# Reading a minibinder's interface with an EexN family lipoprotein

The starting design is a helical minibinder of 66 residues that rests its second and third helices against an EexN family lipoprotein.

Target sequence: MRTSTAIVMLALGLAGCSEATPPERVYTVDELVADQTLLADQIAKCRNNPGTLRDTPNCRNAEAADGKSRLERMRKALEG

Starting design: PEELRRLIRTLEHAERNASPEEAERIVRAAIKILERTLANPPASSEVQGLANQAIDITERIVAQLA

In silico complex, binder last:
Amino acid sequence: MRTSTAIVMLALGLAGCSEATPPERVYTVDELVADQTLLADQIAKCRNNPGTLRDTPNCRNAEAADGKSRLERMRKALEG
Amino acid sequence: PEELRRLIRTLEHAERNASPEEAERIVRAAIKILERTLANPPASSEVQGLANQAIDITERIVAQLA
């Protein structure tokens, strides 16, 4: 649920998506592992736009970082 | 990619058939292989897809062990 999106639409009554950021730089795998919110955002973009984004550096790095994060969580689960 | 396909077959059999002790050993080996694979992002979507599939199965086995 994205309350922020609803508020923006309500406030302007227009397609106020002109706040496009500059093209994103390439995030490293390590940066994405360290920032799970950024990683989740990148993963969502990649998986919602596969024809456009699938083989970009950010998406390759995001998929690798997602896998590394999941593997680390599993390793910790087995530590007990 | 051939190592990953073999790993996936091993994980699938372990999910259905392995004792908890054997499943834990297989999962620990799988995690090492997958960590090595993902140390550098794969060049192709095929290898990434195989890695994701292997991770999915491994997660299911770990959940069974918990």
């Amino acid at each position: 649920m994205r309350t922020s999106t609803a508020i923006v639409m309500l406030a302007l009554g227009l397609a106020g998506c002109s706040e496009a950021t500059p093209p994103e730089r390439v995030y490293t795998v390590d940066e994405l592992v360290a920032d799970q919110t950024l990683l989740a955002d990148q993963i969502a973009k990649c998986r919602n736009n596969p024809g456009t984004l699938r083989d970009t550096p950010n998406c390759r790095n995001a998929e690798a970082a997602d896998g590394k994060s999941r593997l680390e969580r599993m390793r910790k689960a087995l530590e007990g | 990619p051939e190592e990953l396909r073999r790993l996936i077959r091993t994980l699938e059999h372990a999910e259905r058939n392995a004792s908890p002790e054997e499943a834990e050993r297989i999962v620990r080996a799988a995690i090492k292989i997958l960590e090595r694979t993902l140390a550098n992002p794969p060049a192709s979507s095929e290898v990434q897809g195989l890695a994701n599939q292997a991770i999915d199965i491994t997660e299911r086995i770990v959940a069974q062990l918990a």

Every structure and binding outcome here is a computer prediction, not a measurement.

The binder's Ile31, Leu34, Leu38, Ile55, Thr58 and Val62 cover a helical patch around the target's Gly67, Leu71 and Met74. Alongside, the binder's Glu35 forms a salt bridge with target Arg75, and its Asp56 and Glu59 pair with target Arg70. Below, residues are the binder's unless marked as the target's.

## D56Q + V62L

Q: Is predicted binding better after D56Q + V62L, or not?

A: Not better; about unchanged. Leu62 reaches beyond target Met74 to Leu78, while neutral Gln56 gives up the salt bridge with target Arg70. Gain and loss may cancel. The starting design remains the current lead.

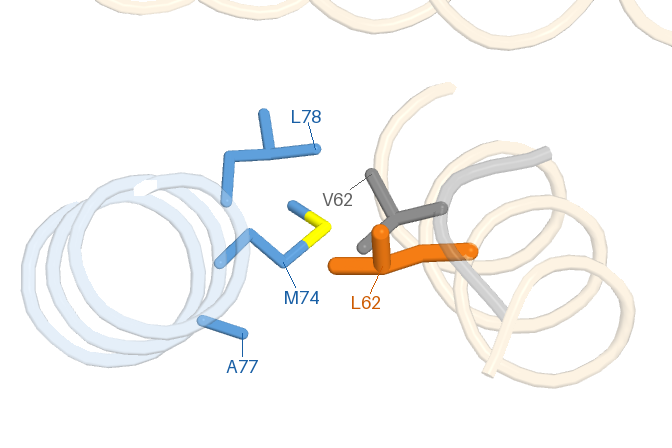
V62L beside target Met74, Ala77 and Leu78, with the old side chain gray, the new one orange and the target blue. Only one of the repeated predictions is pictured each time, with dashes for its possible hydrogen bonds; the text counts only contacts that most of the models share.

## E59H

Q: Is the E59H design a weaker or stronger partner for the target?

A: Apparently neither, as modelled. His59 still touches target Met74 but loses the salt bridge with target Arg70, which suggests that this pairing is dispensable. The edit is set aside.

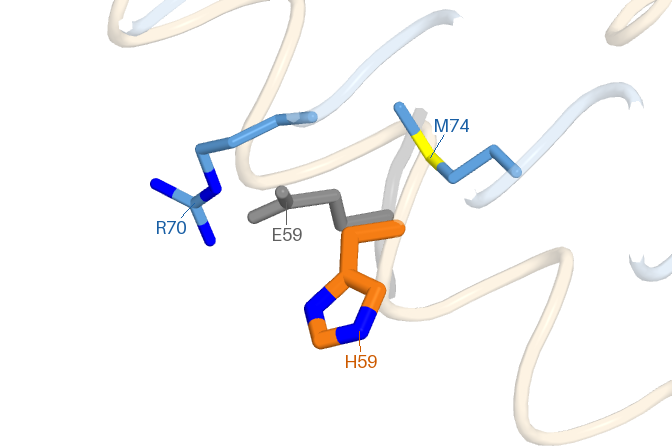
E59H beside target Arg70 and Met74.

## P42H

Q: After P42H, does the binder attach better than before?

A: No, it is predicted to attach about as before. Either loop residue only grazes target Arg60. Nearby hydrogen bonds appear, Gln48 loses touch with target Glu63, and the current lead stands.

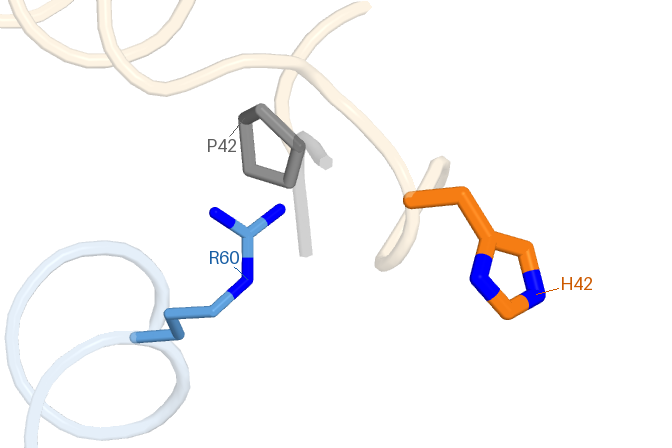
P42H near target Arg60.

## I31W + D56W

Q: Is computed binding better after I31W + D56W, or not?

A: It's worse. Trp31 hydrogen-bonds to the backbone of target Leu71 but leaves target Met74, and Trp56 finds no lasting partner. The salt bridges from positions 35 and 56 both disappear. Either bulky ring could be responsible.

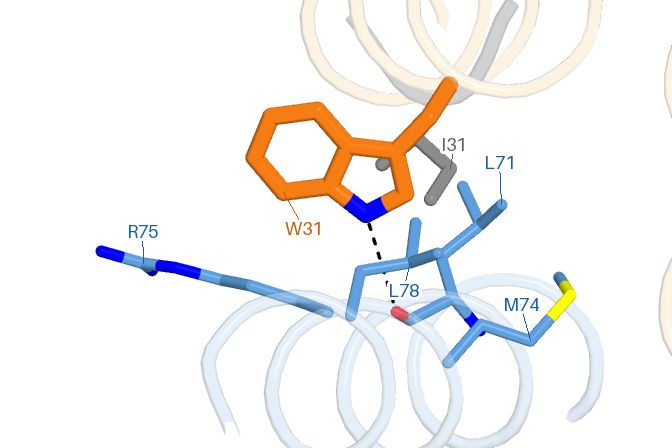
I31W among target Leu71, Met74, Arg75 and Leu78.

## Q48I + N52L

Q: Is the Q48I + N52L design a weaker or stronger partner?

A: Stronger, the prediction suggests. Ile48 lies against target Arg60 as well as Glu63, and Leu52 settles on that glutamate, which Asn52 only brushed. Charged side chains have carbon stems that can suit nonpolar neighbours. Neither edit can be credited alone, and both enter the current lead.

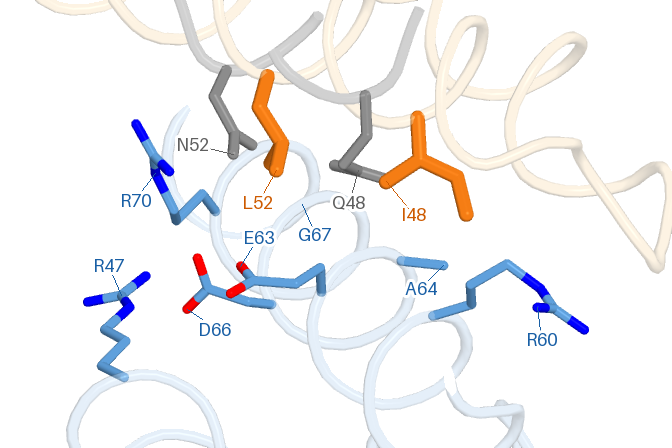
Q48I + N52L near target Arg60, Glu63 and Ala64.

## S44Y + T58V

Q: With S44Y + T58V, does the binder attach better?

A: No, it is expected to attach less well. Tyr44 loses serine's faint contact with target Arg60, while Val58 meets target Met74 as threonine did. These small contact changes leave the decline unexplained.

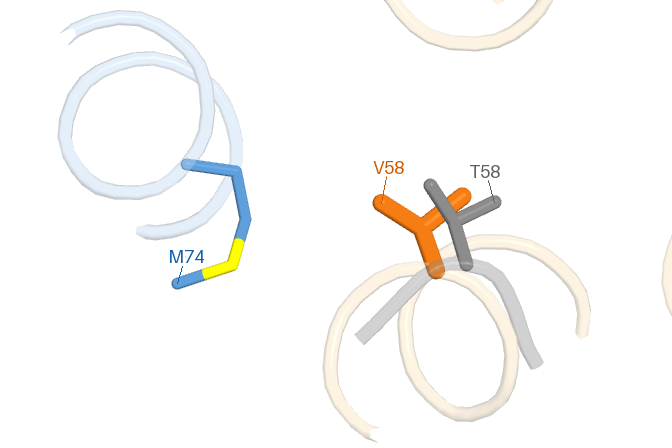
T58V beside target Met74.

## L38Y + L52S

Q: Is modelled binding better after L38Y + L52S, or not?

A: It's far worse. Tyr38 keeps leucine's contacts with target Ala64, Gly67 and Lys68 and adds Leu71, but little Ser52 no longer reaches target Glu63. Crowding by the ring or the lost contact could be the cause.

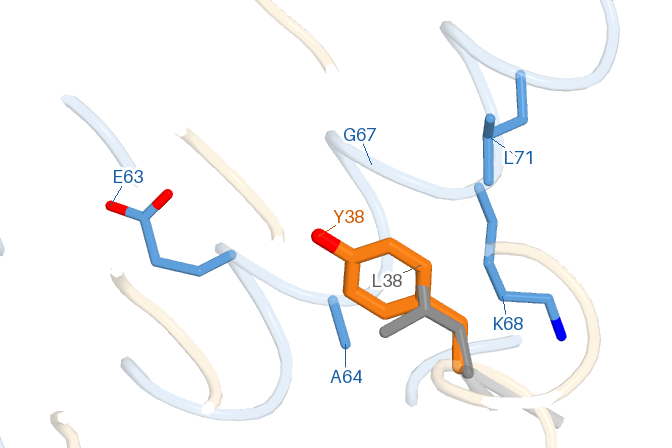
L38Y among target Ala64, Gly67, Lys68 and Leu71.

## P42H in the Q48I + N52L background

Q: Does P42H make the current lead a weaker or stronger partner?

A: Stronger, by prediction, and the edit is kept. Neither proline nor histidine holds a contact here, but Ser45 gains a hydrogen bond to the backbone of target Arg54. Removing rigid proline may let the loop adjust. Since the same edit is neutral in the starting design, any benefit seems to depend on its surroundings.

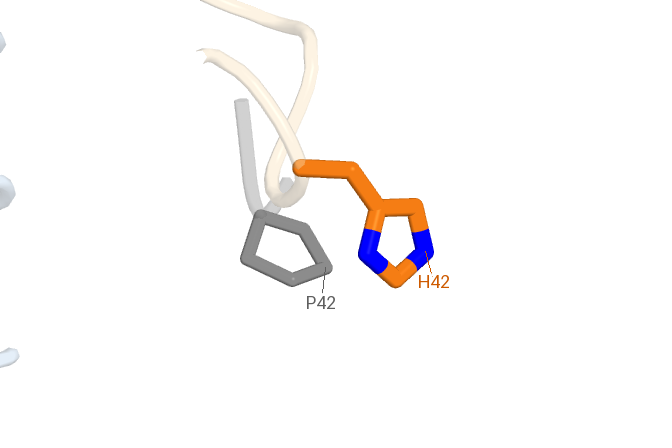
P42H, with no target residue near enough to draw.

## A43L + S45A

Q: Could you say whether the binder attaches better after A43L + S45A?

A: It attaches less well in the model. Leu43, like alanine, only skims target Arg60. Ala45 lacks serine's hydroxyl, and the hydrogen bonds to target Arg54 and Asp55 vanish. That is a plausible cause, though the edits come together.

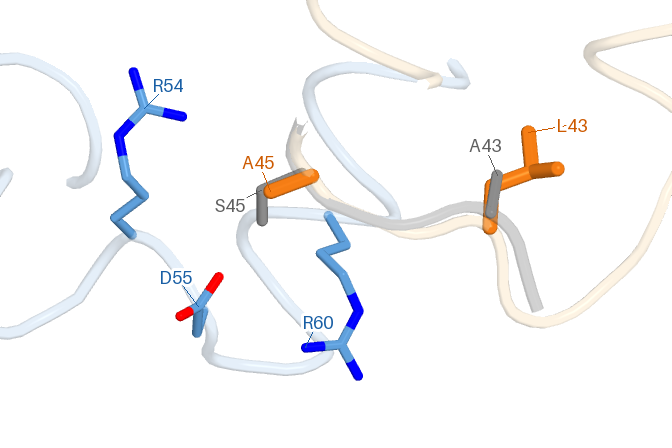
A43L + S45A near target Arg54, Asp55 and Arg60.

## L34R + D56L

Q: Is predicted binding better after L34R + D56L, or not?

A: It's far worse. The binder cannot be placed reliably, so its new contacts are unknown. Arg34 brings charge where leucine met target Leu71, and Leu56 cannot form aspartate's salt bridge with target Arg70.

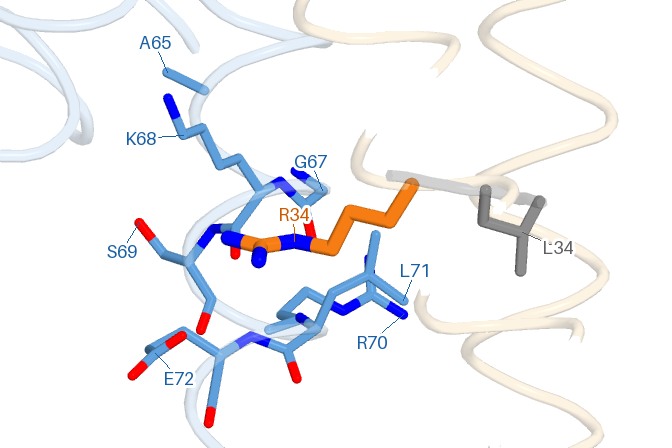
L34R laid onto the earlier design's pose, near target Gly67, Lys68 and Leu71.

## L34K

Q: Is the L34K design a weaker or stronger partner?

A: Much weaker, as computed. Lys34 still touches target Leu71, so the contacts alone give no explanation. The likely cost is a charge in a greasy spot, on a target helix already rich in positive residues. The arginine design fits that reading.

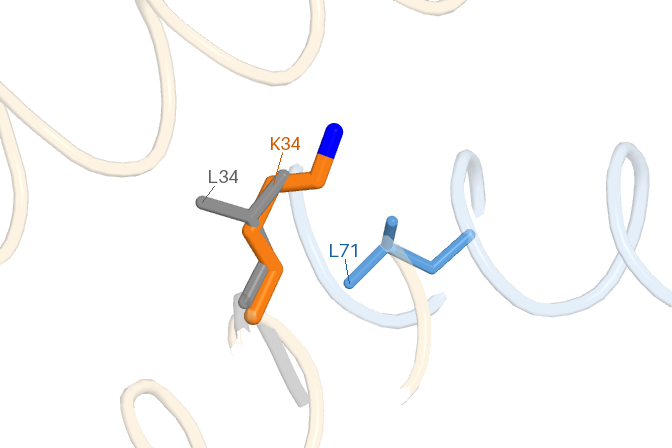
L34K beside target Leu71.

## I48M + L65I

Q: After I48M + L65I, does the binder attach better?

A: No, it is predicted to attach less well. Met48 trades target Arg60 for Ala64, and Ser45 loses its bond to target Arg54. Ile65 makes fuller contact with target Leu78 than leucine did, apparently without rescuing the pair.

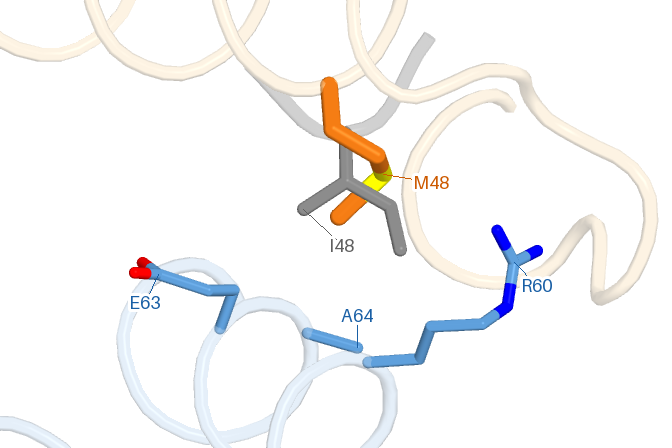
I48M among target Arg60, Glu63 and Ala64.

## I48V + I55V

Q: Is computed binding better after I48V + I55V, or not?

A: It's worse. Each edit removes a carbon: Val48 trades target Arg60 for Ala64, and Val55 falls short of target Gly67. Ser45 again loses its bond to target Arg54. Isoleucine's reach may matter at either site.

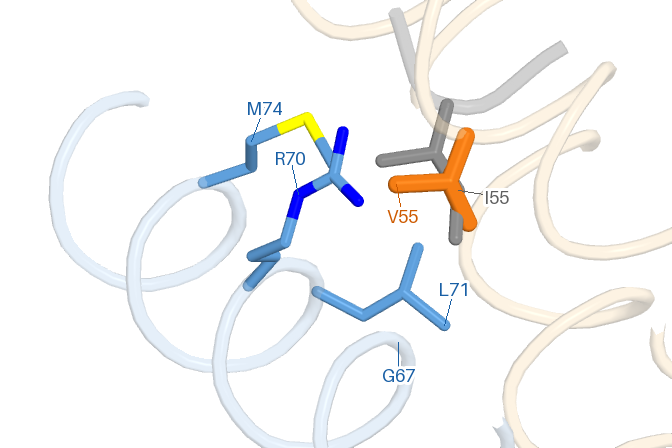
I55V among target Gly67, Arg70, Leu71 and Met74.

## R28V + I55H

Q: Is the R28V + I55H design a weaker or stronger partner?

A: Far weaker, the model suggests, with no dependable arrangement of the complex. Valine cannot reproduce Arg28's hydrogen bond to the backbone of target Leu78 or its salt bridge with target Glu79. His55 puts a polar ring where isoleucine covered target Gly67. Either could hurt.

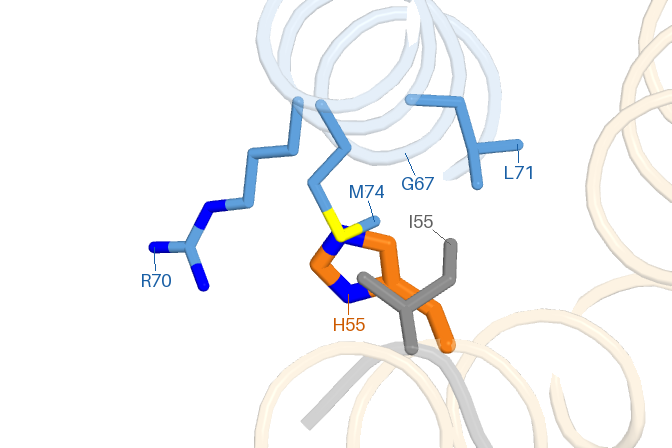
I55H near target Gly67, Arg70, Leu71 and Met74.

## D56T

Q: With D56T, does the binder attach better?

A: No, it is expected to attach about as before. A hydrogen bond replaces the salt bridge with target Arg70, so a negative charge seems optional here. The current lead keeps Asp56.

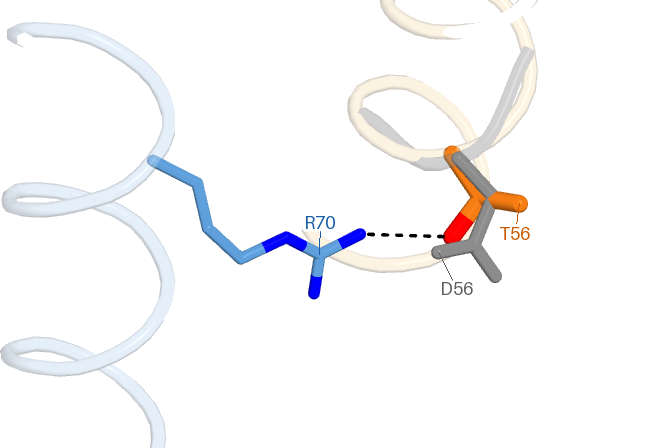
D56T beside target Arg70.

## I55Y + D56W

Q: Is modelled binding better after I55Y + D56W, or not?

A: It's far worse. Tyr55 exchanges target Gly67 for Met74, Trp56 makes no stable contact, and target Arg70 loses its salt bridges with positions 56 and 59. The rings may be too large for this stretch.

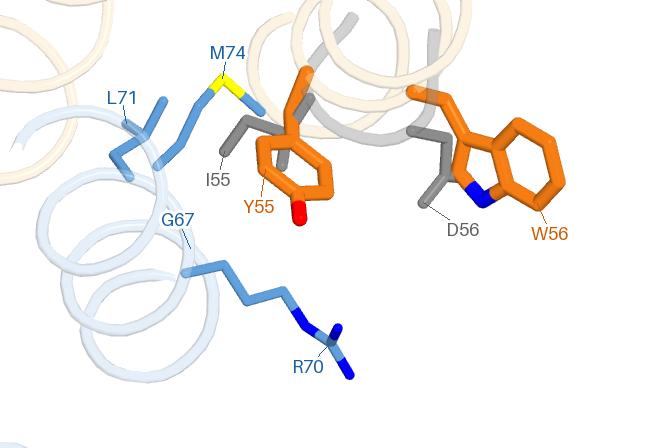
I55Y + D56W near target Gly67, Arg70, Leu71 and Met74.

## I55Q + T58Y

Q: Is the I55Q + T58Y design a weaker or stronger partner?

A: Much weaker, by prediction. Gln55 hydrogen-bonds to the backbone of target Gly67 but leaves target Leu71, which Tyr58 now touches along with target Met74. The new contacts may be a poor substitute for isoleucine's nonpolar fit.

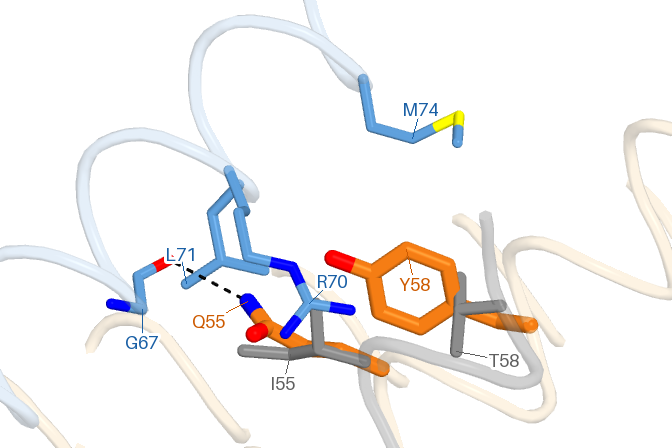
I55Q + T58Y among target Gly67, Arg70, Leu71 and Met74.

## P1S + L52N

Q: After P1S + L52N, does the binder attach better?

A: Yes, it is predicted to attach better, and both edits are kept. Position 1 has no lasting target contact either way. Where leucine simply leaned on target Glu63, Asn52 hydrogen-bonds to its side chain and backbone. The starting design's asparagine lacks those bonds, so the intervening edits may position it better, though Ser1 could also contribute.

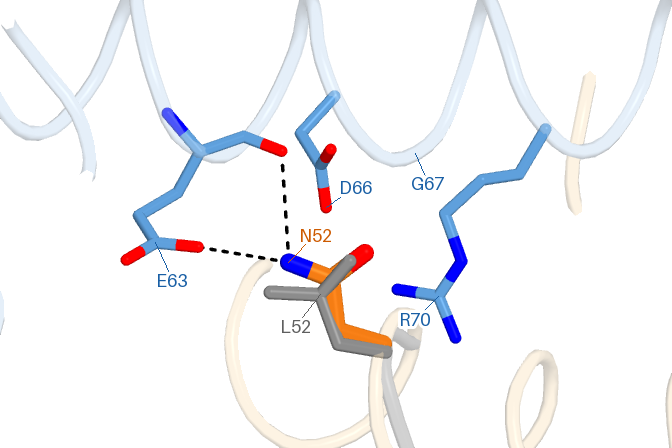
L52N near target Glu63, Asp66, Gly67 and Arg70.

## P1S + P42H + Q48I

The best design overall carries these three edits, with position 52 back at asparagine. It is predicted to bind far better than the start, through a confidently modelled interface.

Final sequence: SEELRRLIRTLEHAERNASPEEAERIVRAAIKILERTLANPHASSEVIGLANQAIDITERIVAQLA

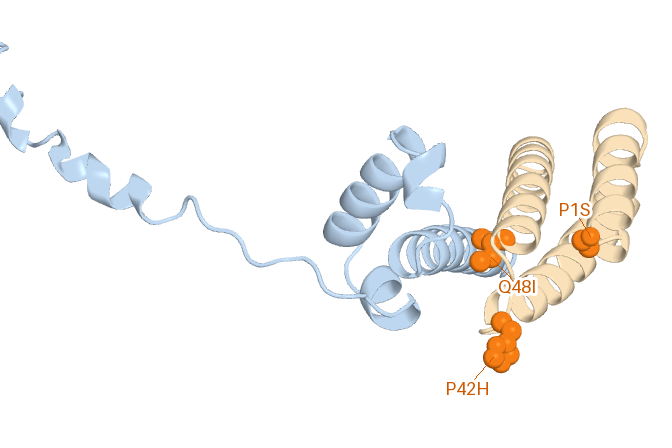
The final complex, with the target pale blue, the binder pale orange and the side chains of P1S + P42H + Q48I as orange spheres.

## What this target wants

The predictions favor medium-sized nonpolar side chains over the target's Gly67, Leu71 and Met74: Ile31, Leu34, Leu38 and Ile55, flanked by Thr58 and Val62. Toward the loop, they favor Ile48 against target Arg60 and Glu63, Asn52 bonding to that glutamate, and Ser45 bonding to target Arg54 and Asp55, with His42 apparently helping indirectly. The salt bridges from Asp56 and Glu59 each seem replaceable on their own.

The clearest thing to avoid is positive charge at position 34. The predictions also disfavor replacing Ile55 or putting large aromatic rings at 31, 38, 56 or 58, although that evidence comes entirely from paired edits.